# Designing a minibinder against bacterial 3-dehydroquinate dehydratase

An exposed β-strand offers backbone hydrogen bonds that demand precise geometry. The helix beside it presents aromatic rings that prefer to be covered and charged groups that are costly to take out of water. This site on bacterial 3-dehydroquinate dehydratase asked a 63-residue minibinder to accommodate all of these at once.

Target sequence: MSTVITILNGPNLNFLGKREPEVYGTETLEYIEKSCQDYAKKLEFMVQCHQTNCEGQLVEWIQEAIGMSAGLIINPAAYGHTSIAIFDALKMFSGPIVEVHLSNIHRREAFRHHSYVSASADAVIVGCGHEGYLFALEYIAKQLRYGYKKRSNQTLLT

Starting binder: GYTIEEVFEEVGKIIEDAYKKYENFFLIIERFYDGDKEIIKVQIFDKDSEDLELLHEEEFILN

Every verdict on binding here came from scoring the interface of a predicted structure, so both structures and outcomes were computed rather than measured.

In the starting model, the binder's first strand paired with the target's strand through the backbones of L27, I29 and R31. Its first helix lay against the target helix that carries F135, Y139, K142 and Y146. A script chose the substitutions, and each mutant was compared with its parent, the best design up to that point.

1. For K47V, the predicted change in binding was an increase. In a binder loop, K47 had formed a salt bridge with target D122, whereas valine rested against target R151. Removing a positive charge near that arginine may have been worth more than the salt bridge. Elsewhere, binder I4 came into contact with target F135 as binder I40 left it. This mutant became the parent.

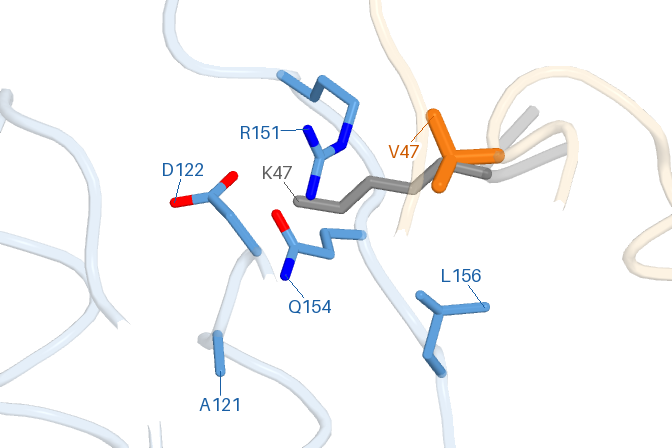
K47V beside target D122 and R151, with the old side chain in gray, the new one in orange and target residues in blue. Throughout, dashed lines are the polar contacts of just the one model drawn; some don't hold up in repeat predictions, and the text doesn't count them.

2. The E30Q mutant showed essentially unchanged predicted binding. On the binder's first strand, glutamine kept the hydrogen bond to target N104 but lost glutamate's salt bridge with R107 and its packing against N104 and V126. The charge pair apparently added little, as often happens where water competes for both partners. The parent kept E30.

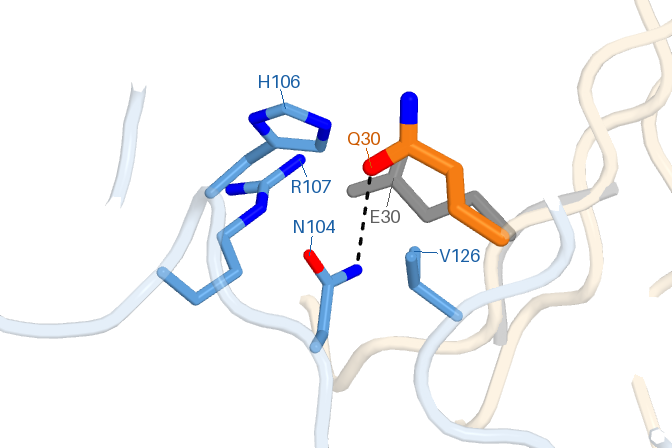
E30Q with target N104, H106, R107 and V126.

3. Here's what K41M did to the binder: it lowered predicted affinity. Neither lysine nor methionine at this second-strand position made a lasting contact with the target, and the only gain was a contact between binder F8 and target E138. The contacts did not explain the decline, and the substitution was dropped.

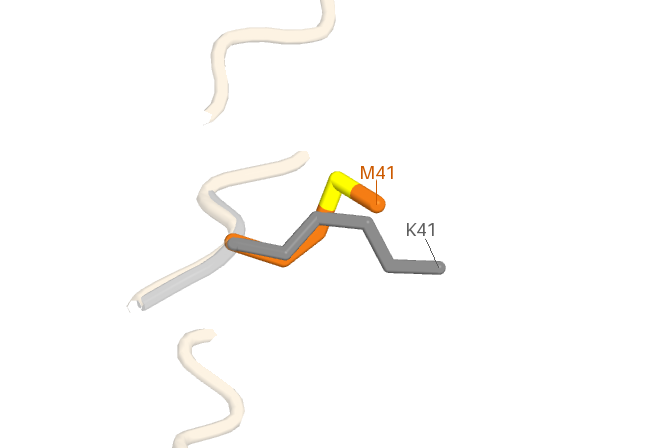
K41M, with no target residue near enough to be drawn.

4. Consider R31W, which worsened computed binding. Like arginine, tryptophan at this first-strand position made backbone hydrogen bonds to target N104 and V126 and lay against G127 and C128, so the contacts gave no direct explanation. A flexible, positive side chain may suit the neighborhood of target E131 better than a bulky neutral ring. R31 stayed.

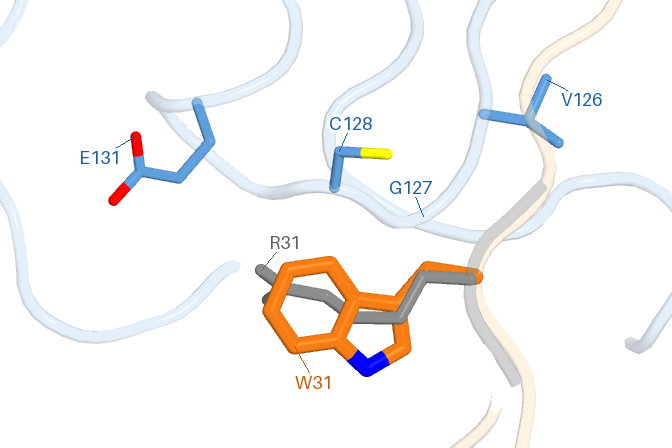
R31W with target V126, G127, C128 and E131.

5. With L27I in place, the target was predicted to be bound less well than by the parent. The first strand kept its backbone bonds to target D122 and V124, and isoleucine still touched Y139, but contact with A123 was gone. Binder F8, V11 and F25 also lost contacts, although E16 gained a salt bridge with target K142 and I40 returned to F135. Moving the side chain's branch closer to the backbone probably disturbed the fit between strand and helix. Leucine was retained.

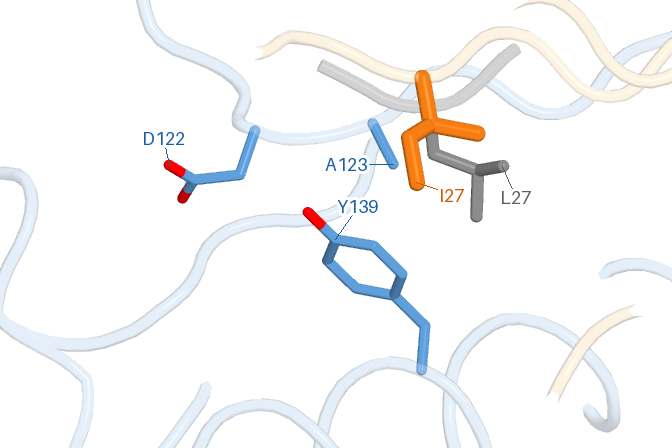
L27I with target D122, A123 and Y139.

6. For F8L, the computed change in binding was negligible. From the binder's helix, leucine still covered target L134 and F135, though it no longer reached E131, and binder I4 slipped off F135. A fairly large aliphatic side chain seemed able to stand in for the ring on this hydrophobic patch. The parent was left as it was.

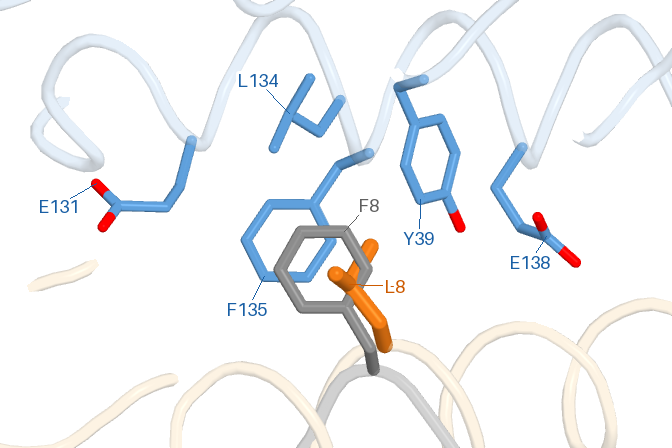
F8L with target Y39, E131, L134, F135 and E138.

7. The F25N mutant showed about the same modelled binding as its parent. In the loop before the first strand, phenylalanine had leaned on target Y139, while asparagine instead made a backbone hydrogen bond to R151. Binder Y19 also gained a hydrogen bond to the backbone of target G147, and I4 lost touch with F135. The polar gains may have balanced the lost packing. F25 remained.

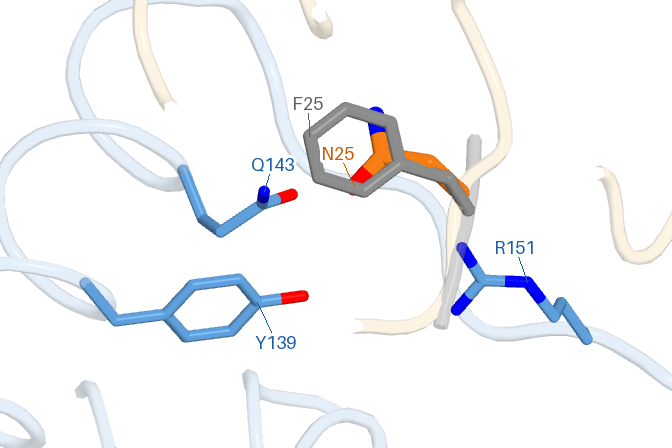
F25N with target Y139, Q143 and R151.

8. Here's what E16D did: it raised predicted affinity by a large margin. In the parent, this helix glutamate had simply rested against target K142 and Y146. Aspartate, one methylene shorter, formed a salt bridge with K142 and a hydrogen bond to Y146. Since the charge was the same, the likely advantage was a better placed carboxylate on a less flexible side chain. Binder E23 also gained a salt bridge with target K149, while Y19 lost contact with Q143. This mutant, carrying K47V and E16D, became the parent.

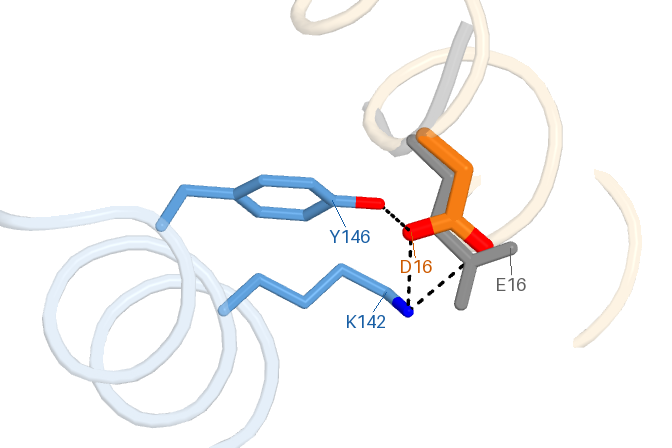
E16D with target K142 and Y146.

9. Consider F8V, which weakened binding in the model. In the current parent, this helix phenylalanine spanned target Y39, E131, L134, F135 and E138, but valine reached only F135 and E138. A new hydrogen bond from binder R31 to the backbone of target G127 did not make up the difference. Given that leucine had been tolerated in an earlier parent, valine was probably too short, or its β-branched shape suited the helix poorly. F8 was kept.

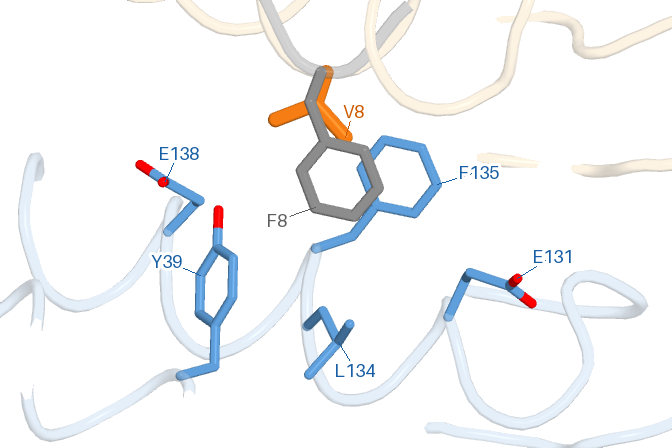
F8V with target Y39, E131, L134, F135 and E138.

10. With I29V in place, the target was predicted to be held about as well as by the parent. Valine preserved the first strand's backbone bonds to target V124 and V126 and its contact with I125, but fell short of F135. Binder I15 picked up contact with that ring, perhaps compensating, and F8 traded target L134 for C128. The substitution was not carried forward.

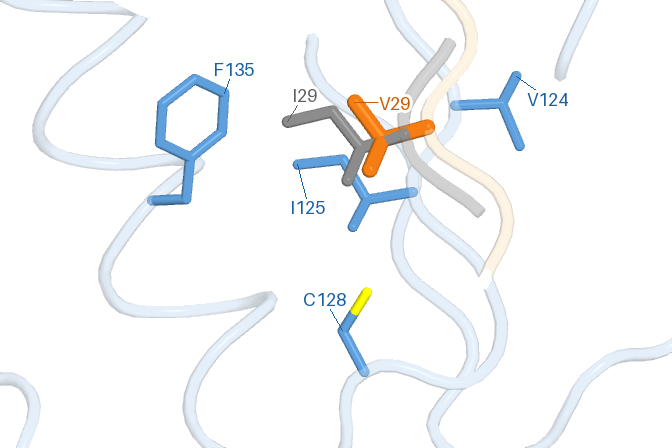
I29V with target V124, I125, C128 and F135.

11. For V47A, predicted binding registered no real change. Alanine touched target R151 from the binder loop as valine had, although binder E23 and N24 lost their polar links to target K149. This suggested that the earlier gain at position 47 owed more to removing lysine than to valine's particular shape. The parent kept valine.

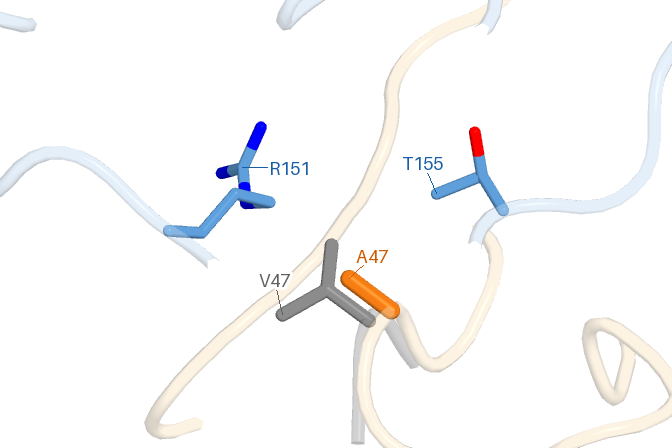
V47A with target R151 and T155.

12. The D16A mutant showed far poorer predicted binding. Alanine only grazed target K142 and Y146, leaving the binder's helix without aspartate's salt bridge and hydrogen bond. New contacts from binder Y19 to target K142 and Q143, and from R31 to G127, did not rescue it. Together with E16D, this pointed to a well-placed carboxylate, and not mere shortening, as the source of the benefit. D16 stayed.

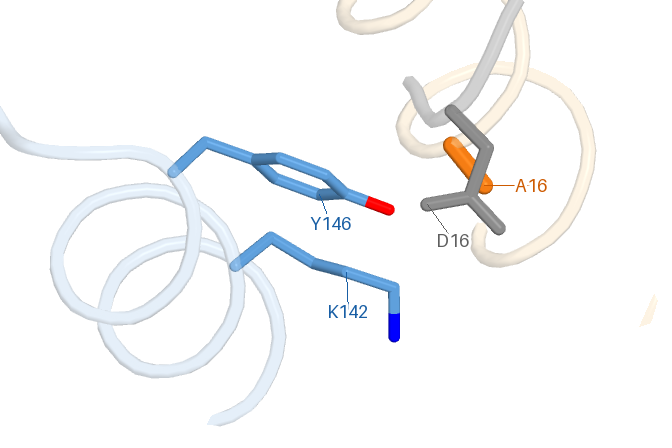
D16A with target K142 and Y146.

13. Here's what Y19N did to the binder: it raised computed affinity. About a helical turn beyond D16, tyrosine had lain against target Y146. Asparagine kept that contact and added a hydrogen bond to Q143, so a compact amide seemed the better match for this polar spot. Elsewhere, binder D16 settled against target Y146, N24 met R151 and R31 bonded to the G127 backbone, while E23 and N24 let go of K149. This mutant became the parent, adding Y19N to K47V and E16D.

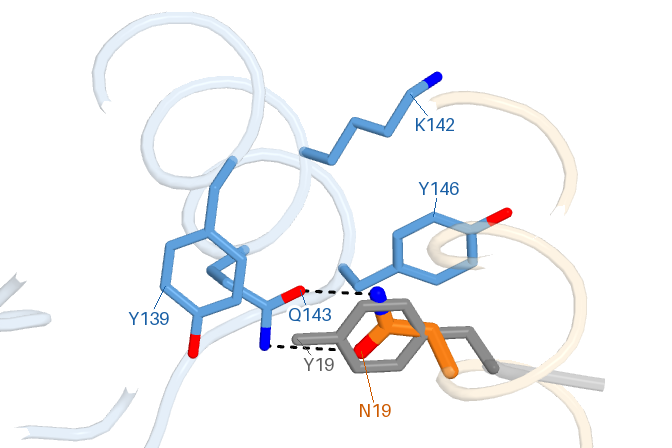
Y19N with target Y139, K142, Q143 and Y146.

14. Consider I15T, which reduced predicted binding. Isoleucine on the binder's helix had contacted both target Y139 and K142, while threonine retained only K142. Binder R31 also lost a hydrogen bond to the backbone of target C128. The smaller, more polar side chain probably left the Y139 ring less well covered, and the substitution was set aside.

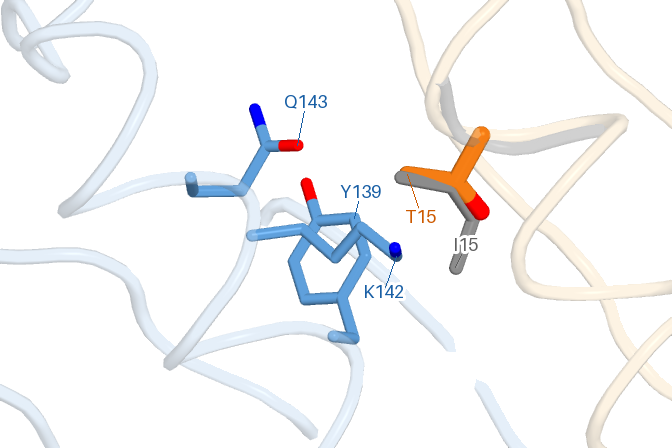
I15T with target Y139, K142 and Q143.

15. With I15Y in place, modelled binding was on a par with the parent's. Tyrosine maintained isoleucine's contacts with target Y139 and K142, extended to E138 and hydrogen-bonded to the backbone of F135. Binder K20 also met target Y146. The position evidently had room for a ring, but the extra contacts brought no clear advantage, so I15 remained.

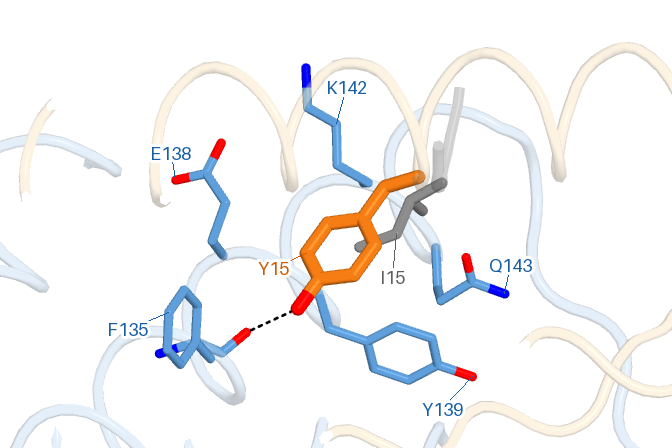
I15Y with target F135, E138, Y139, K142 and Q143.

16. For F26K, the predicted effect on binding was close to none. On the first strand, phenylalanine had covered target A121, D122, A123, V124 and L157. Lysine replaced that packing with hydrogen bonds to the backbones of target S118 and A121. These very different interactions appeared to be of similar worth, and the parent kept F26.

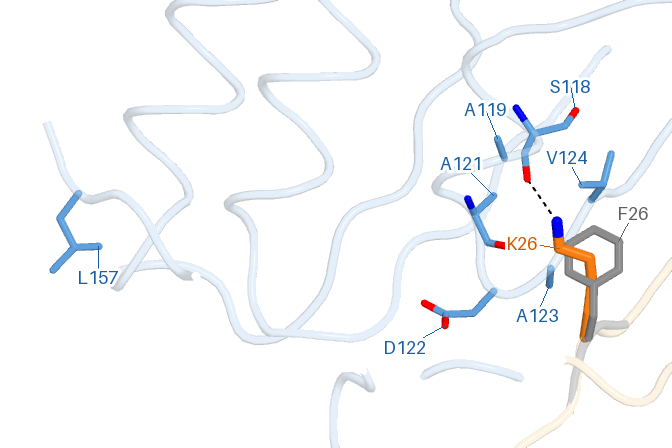
F26K with target S118, A121, D122, A123, V124 and L157.

The best design overall carried K47V, E16D and Y19N. It was predicted to bind far better than the starting binder, and its interface was modelled with confidence.

Final binder: GYTIEEVFEEVGKIIDDANKKYENFFLIIERFYDGDKEIIKVQIFDVDSEDLELLHEEEFILN

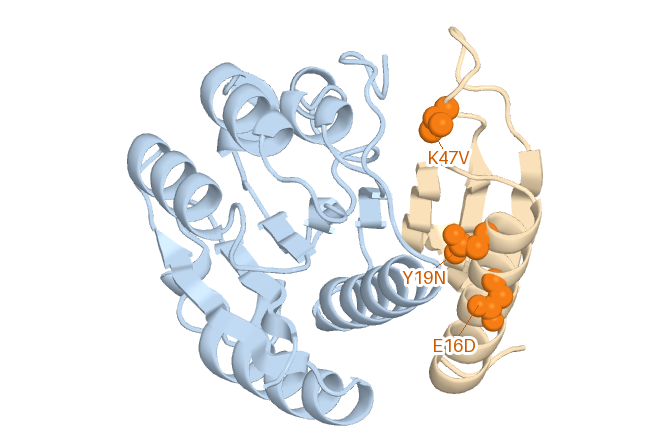
The final complex, with the target in pale blue, the binder in pale orange and the side chains changed by K47V, E16D and Y19N as orange spheres.

So what did this target want from a binder? The strongest preference in the predictions was for aspartate at binder position 16, facing target K142 and Y146, where both glutamate and alanine fared far worse. They also favored asparagine at 19, within reach of target Q143, and a small, uncharged residue at 47, beside target R151.

Beneath these features, the favored designs paired binder positions 27, 29 and 31 with the target's strand and covered target F135 and Y139 with hydrophobic side chains. That meant leucine at 27, isoleucine or valine at 29 and arginine at 31, with enough bulk on the helix at 8 (phenylalanine or leucine) and 15 (isoleucine or tyrosine). Binder positions 25, 26 and 30 each tolerated the polar alternative tried there.

The predictions argued against shrinking binder position 8 to valine or 15 to threonine, and against isoleucine at 27, tryptophan at 31 and lysine at 47. They also disfavored methionine at 41, even though that position made no lasting contact with the target.